Student: The target is bacterial 4-hydroxy-4-methyl-2-oxoglutarate aldolase.

Target sequence: MTARTALQFSTCDFCDTYKSNEAEHFRVLPPVFKDYGRHLKFAGQVMTVKCYEDNSLVKKAVESAGAGRVLVVDGAGSLRRALLGGNLAAAAERNGWAGIVINGCVRDAAELAVTALGIRALALHPMPTLRADQGQQGVAVFIQGVCVRPGDWLYADADGMVVCAEALHVS

Starting minibinder sequence: DKKFPRAALSYAKEVIKKDLGKDFFVQNAEYFKEGGKDFIEVLVSAENKDGKIELFRFEIEVNISYDKDGNAKFKTIKLKKKKL

A model of the two together, with the target as the first chain:
């Protein structure tokens, strides 16, 4: 069987391009995120939220216009409460987000699986966060040791996720 | 050059749309040669009337020709469809 050519972007192809590159602008997220949404392949320009066991700003973000962006949520890797459930995922879909990547937990797995959205997170957890209007949006975040900035481009597929300061899917 | 990948994917989407008769999402799409033949393989998801997501694998054997400007043109030789 001969080599297969991807007809859309491929994170493996991006990594082949950058495997000898020491530039800080291309980064690969660690393979610790699981797929929860209907879209296994997604990409978009990044918007960020940083929070700790408080999903107030996640709610605010997904209820605003997504414009094909990917929301990256740094929940500090907390495994104690879910930052996103079915209602907020549905809001993100309605508002045109391409995906949501969460350094933390999500819930409502059956509802997430049918939502036309990319959803990556560390794990499921049935307990939701409280909402005390805490957190920051539009700041650099660190998810699993990788810096992700507003305006970066994130690409996700079956093999993983990569982030770059510039768009990779255009020539 | 992105001309070939875009043309192949666009063609495959038209073939799949005609076969499924409804909207779908492309999960993966690849081109390959095997045994001297050209194939486009596409994994798609589509919602059935009960609201459940179904996955289909399409394997499209194609004939490829090029016009005077070097643009790839496709013709379906054989279509295989498998519900996963």
């Amino acid at each position: 069987m001969t080599a297969r050519t991807a007809l859309q972007f491929s994170t493996c192809d991006f990594c082949d391009t950058y495997k000898s590159n020491e530039a800080e602008h291309f980064r690969v997220l660690p393979p610790v995120f699981k797929d929860y949404g209907r879209h296994l392949k997604f990409a978009g320009q990044v918007m960020t939220v940083k929070c700790y066991e408080d999903n107030s700003l996640v709610k605010k973000a997904v209820e605003s216009a997504g414009a094909g962006r990917v929301l990256v949520v740094d929940g500090a890797g907390s495994l104690r409460r879910a930052l996103l459930g079915g209602n907020l995922a549905a809001a993100a879909e309605r508002n045109g987000w391409a995906g949501i990547v969460i350094n933390g937990c999500v819930r409502d797995a059956a509802e997430l699986a049918v939502t036309a959205l990319g959803i990556r997170a560390l794990a499921l957890h049935p307990m939701p966060t409280l909402r005390a209007d805490q957190g920051q949006q539009g700041v650099a975040v660190f998810i699993q040791g990788v810096c992700v900035r507003p305006g970066d481009w994130l690409y996700a597929d079956a093999d993983g996720m990569v982030v770059c300061a510039e768009a990779l899917h255009v020539s | 050059d992105k001309k070939f990948p875009r043309a192949a994917l666009s063609y495959a989407k038209e073939v799949i749309k005609k076969d499924l008769g409804k909207d779908f999402f492309v999960q993966n799409a690849e081109y390959f040669k095997e045994g001297g033949k050209d194939f486009i393989e596409v994994l798609v998801s589509a919602e059935n009337k009960d609201g459940k997501i179904e996955l289909f694998r399409f394997e499209i054997e194609v004939n490829i020709s090029y016009d005077k400007d070097g643009n790839a043109k496709f013709k379906t030789i054989k279509l295989k469809k498998k519900k996963l």

Nothing here comes from an assay; all structures and effects on binding are a model's predictions.

Can you tell me whether changing the binder's Ala8 to Tyr and Glu30 to Gln damages the interface?

Tutor: Yes, predicted binding suffers. In the parent sequence, Ala8 on the first helix rests against target Leu7, and Glu30 on the first strand forms a salt bridge with target Arg4. The new design has no reliable placement. Crowding by tyrosine or loss of the charge could be responsible.

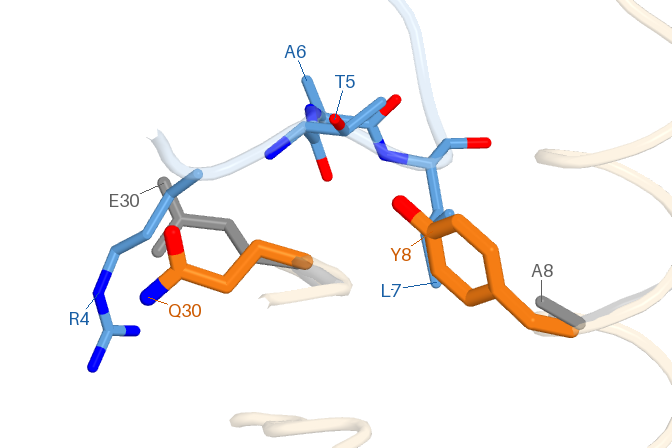
Ala8 to Tyr and Glu30 to Gln are overlaid on the parent pose, with old side chains gray, new ones orange, and target Arg4 through Leu7 blue. The close-ups each come from a single predicted structure, whose polar contacts are dashed; the text follows the consensus of the predictions, so the two can differ.

Student: After Glu30 to Pro and Ile53 to Met, how well does the binder bind?

Tutor: Less well, the model predicts, with no clear pose. Binder Glu30 pairs with target Arg4, while Ile53, on the binder's third strand, touches target Arg38 and Val114. Proline removes the charge and may distort the strand, but methionine could contribute too.

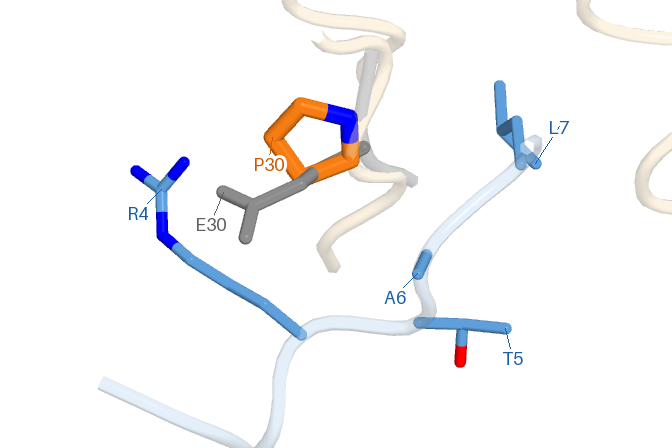
Glu30 to Pro is overlaid on the parent pose near target Arg4 through Leu7.

Student: With Phe32 to Val and Glu41 to Arg, would the binder lose grip?

Tutor: Yes, its predicted grip loosens, and its position becomes uncertain. In the parent sequence, Phe32 lies against target Arg4, and Glu41 on the second strand forms a salt bridge with it. Valine offers less surface, and the new arginine may repel the target's.

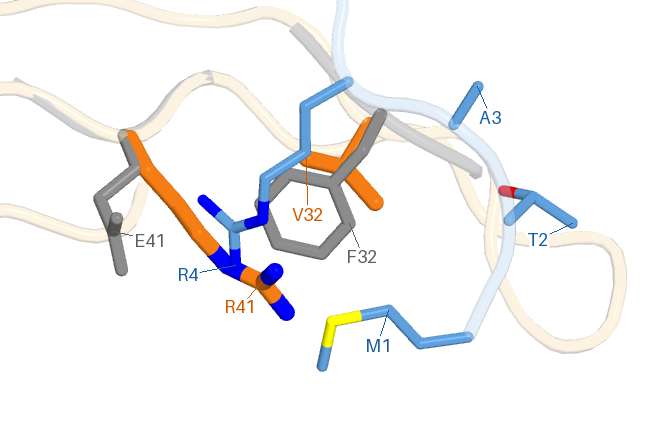
Phe32 to Val and Glu41 to Arg are overlaid on the parent pose near target Met1 through Arg4.

Student: Which way do Phe25 to His and Glu34 to Val shift affinity?

Tutor: Downward, by prediction. Both sit on the binder's first strand, where Phe25 meets target His39 and Glu34 has no steady partner. The more polar histidine might pack less well, but without a dependable pose the cause stays open.

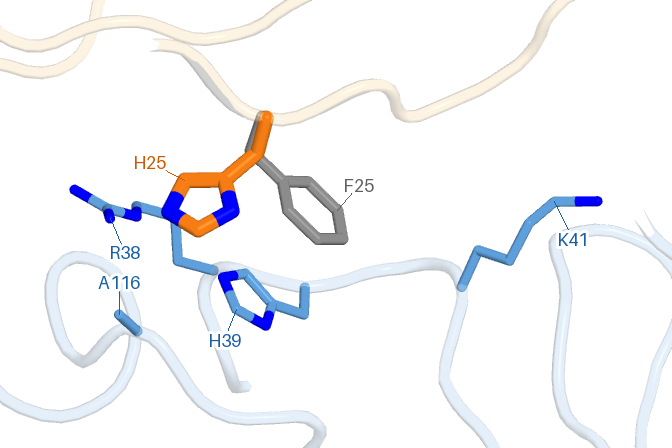
Phe25 to His is overlaid on the parent pose near target Arg38, His39, Lys41 and Ala116.

Student: Do Tyr31 to Phe and Glu41 to Leu compromise binding relative to the parent sequence?

Tutor: Yes, modelled binding weakens, leaving no convincing pose. Binder Tyr31 shares a backbone hydrogen bond with target Thr5 and leans on Thr5 and Leu7. Phenylalanine could preserve all that, so losing the salt bridge to target Arg4 is the likelier cause.

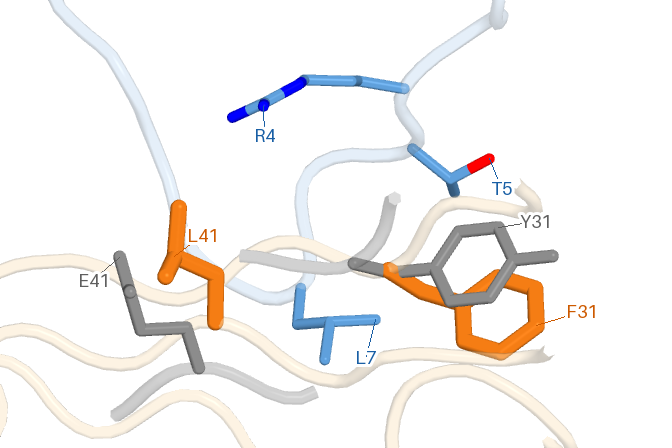
Tyr31 to Phe and Glu41 to Leu appear with target Arg4, Thr5 and Leu7.

Student: Does Glu41 to Gln alone damage the interface?

Tutor: Yes, binding is expected to suffer, and the pose is unresolved. Glutamine is about glutamate's size but neutral, which suggests that the charge facing target Arg4 matters.

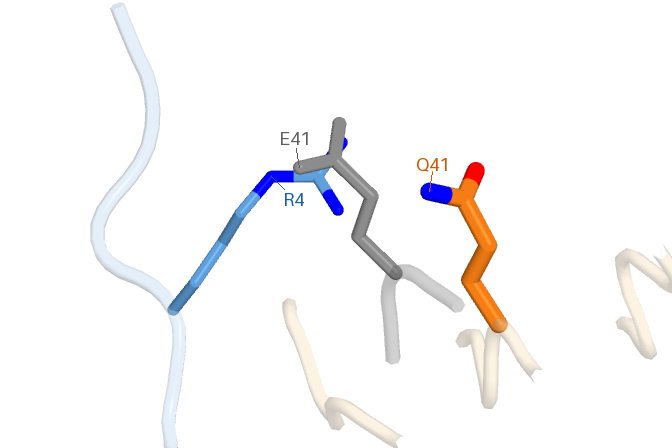
Glu41 to Gln appears with target Arg4.

Student: How well does the binder bind after Leu9 to Phe and Val26 to Glu?

Tutor: Probably less well, according to the model, which cannot place it reliably. Binder Leu9 only grazes target Leu7 and Gln8, and binder Val26 just brushes that Gln8. Such faint contacts don't explain the result. The starting design remains the parent sequence.

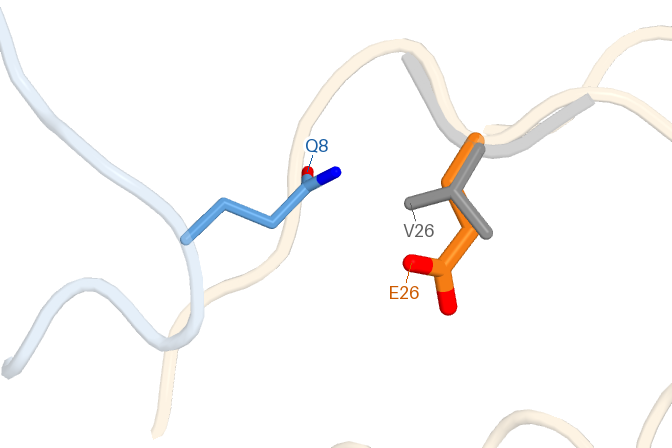
Val26 to Glu is overlaid on the parent pose near target Gln8.

Student: Would a design with Pro5 to Ala and Gln27 to Asn lose grip?

Tutor: No, its predicted grip tightens greatly. Binder position 5, in the first helix, touches target Leu7 either way. On the first strand, Gln27 hydrogen-bonds to the backbone of target Arg38 and Leu40 and rests on the latter. Asn27 instead pairs backbone to backbone with target Ala43, also bonds to the backbone of target Ala43 and Gly68, and contacts target Ala98.

The pose shifts: binder Leu9 settles against target Leu7 and binder Phe24 reaches target Ser171, while binder Phe25 and Ile53 leave their old partners. The shorter amide may suit this arrangement, though neither substitution can be credited alone. Both enter the parent sequence.

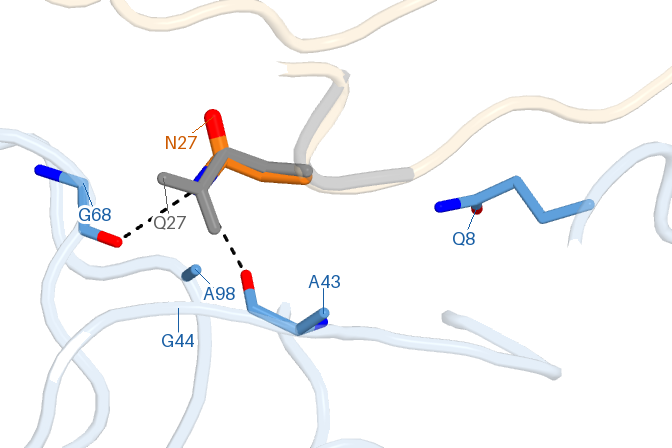
Gln27 to Asn appears with the old binder overlaid on the new pose, near target Gln8, Ala43, Gly68 and Ala98.

Student: In which direction do Lys33 to Ile and Arg57 to Met move affinity?

Tutor: Sharply downward in the prediction, with no trustworthy pose. Binder Lys33 only skims target Thr2 and Ala3, as binder Arg57 does target Glu93 and Ala116. Both substitutions trade a positive charge for a hydrophobic group, but these light contacts don't account for the drop.

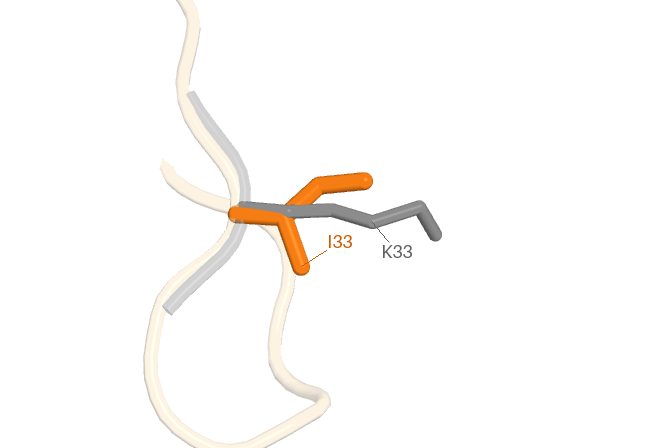
Lys33 to Ile is overlaid on the parent pose, with no target residue close enough to draw.

Student: Does Glu41 to Lys compromise binding?

Tutor: Yes, predicted binding falls steeply, and no clear placement emerges. In the parent sequence, Glu41 now forms salt bridges with target Arg4 and Arg38. Lysine would put a positive charge beside both, plausibly turning attraction into repulsion.

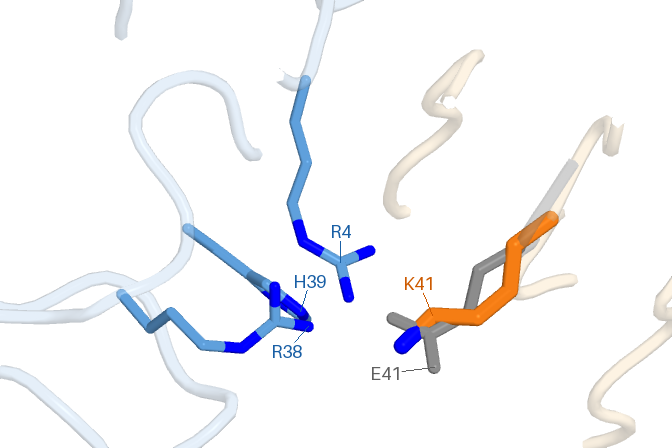
Glu41 to Lys appears with target Arg4, Arg38 and His39.

Student: Can you say whether Leu55 to Met harms the interface?

Tutor: It is predicted to benefit binding. On the binder's third strand, Leu55 covers target Gly68 and Gly96; methionine keeps both and adds target Ala67. Its longer, flexible chain may fit better over these small residues. Binder Phe24 loses target Ser171 and binder Phe25 loses target His169, yet this design becomes the parent sequence.

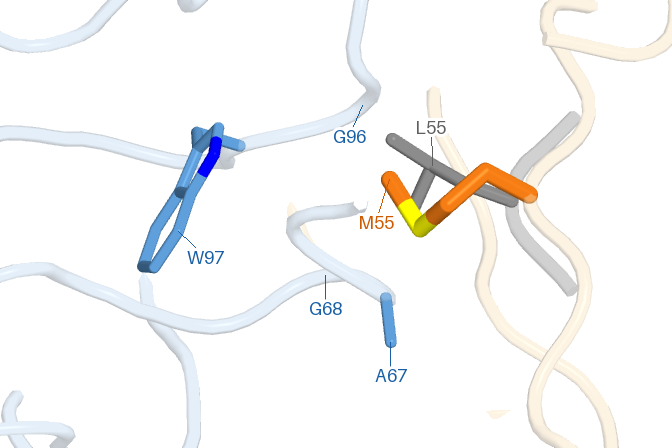
Leu55 to Met appears with target Ala67, Gly68, Gly96 and Trp97.

Student: After Leu43 to Phe, how well does it bind?

Tutor: Better than before, the model suggests. Leu43, on the binder's second strand, hardly reaches target His39, whereas phenylalanine sits against it, perhaps because a broad ring suits the flat histidine. Binder Met55 also trades target Ala67 for Trp97 and Ala98. Phe43 is carried forward.

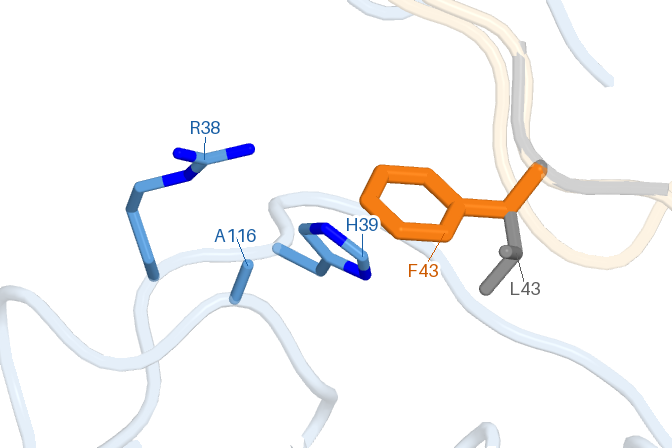
Leu43 to Phe appears with target Arg38, His39 and Ala116.

Student: Would Ala8 to Leu with Glu30 to Tyr loosen its grip?

Tutor: Yes, its computed grip is far weaker, and the pose is uncertain. Binder Ala8 touches target Leu7. Binder Glu30 pairs with target Arg4, and also lies against target Leu40 and bonds to its backbone. Added bulk at either site, or the lost charge, could explain this.

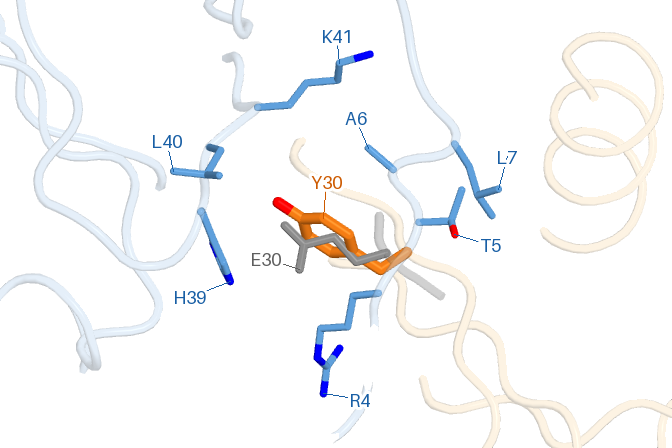
Glu30 to Tyr appears with target residues including Arg4, Leu7 and Leu40.

Student: Predict which way Phe25 to Trp shifts affinity.

Tutor: Downward; predicted affinity drops a long way. Binder Phe25 now nestles against target Ala43, Trp153 and Tyr155. Tryptophan keeps only Trp153 of these and adds target His169, so it may be too large for the site. Binder Val26 loses its hydrogen bond to target Gln8, and binder Glu30 lets go of target Leu40. Added contacts with target Arg4 and Thr2 apparently don't compensate.

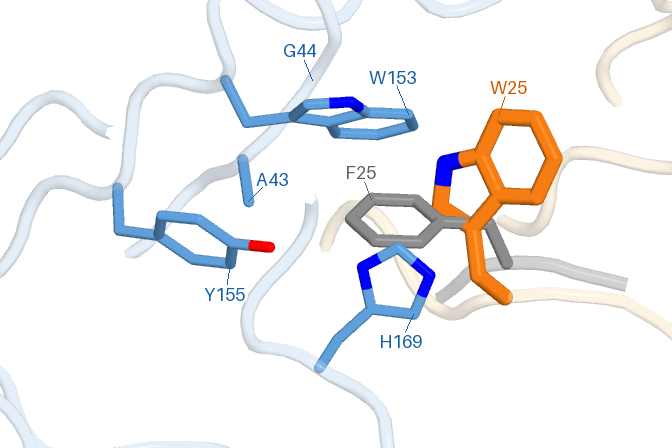
Phe25 to Trp appears with target Ala43, Trp153, Tyr155 and His169.

Student: Does Phe25 to Leu compromise binding relative to the parent sequence?

Tutor: Yes, modelled binding is much worse. Leucine retains target Trp153 but loses Ala43 and Tyr155. Binder Asn27 gains a hydrogen bond to target Gln8, and binder Glu30 moves its packing from target Leu40 to Arg4. With larger and smaller replacements losing the same partners, phenylalanine's shape seems to matter beyond hydrophobicity.

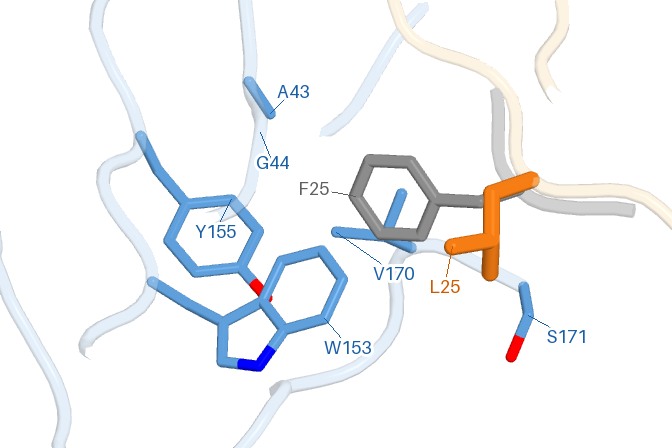
Phe25 to Leu appears with target residues including Ala43, Trp153 and Tyr155.

Student: Which design is best overall?

Tutor: The one combining Pro5 to Ala, Gln27 to Asn, Leu55 to Met and Leu43 to Phe, which is predicted to bind far better than the start, with a confidently modelled interface.

Its sequence: DKKFARAALSYAKEVIKKDLGKDFFVNNAEYFKEGGKDFIEVFVSAENKDGKIEMFRFEIEVNISYDKDGNAKFKTIKLKKKKL

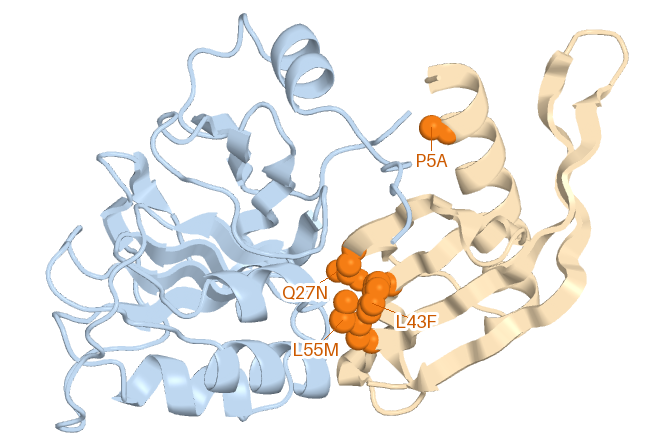
The final complex shows the target in pale blue, the binder in pale orange and the substituted side chains as orange spheres.

Student: What does this target want from a binder?

Tutor: The predictions favor a strand that pairs through the backbone of binder Ala29 and Tyr31 with target Leu7 and Thr5, while binder Ala5, Ala8 and Leu9 gather around that leucine. They favor acidic side chains facing target Arg4, most clearly binder Glu41, which also reaches target Arg38, and probably binder Glu30.

They also favor phenylalanine at binder position 25 against target Ala43, Trp153 and Tyr155, another at 43 against target His39, and flexible methionine at 55 over target Gly68 and Gly96. A short amide at 27 appears to suit the target backbone, though its benefit is inseparable from that of binder Ala5.

They argue against neutralizing or reversing binder Glu41 and against resizing Phe25. Bulk at binder position 8 and loss of Glu30 also look risky, although that evidence comes only from paired substitutions.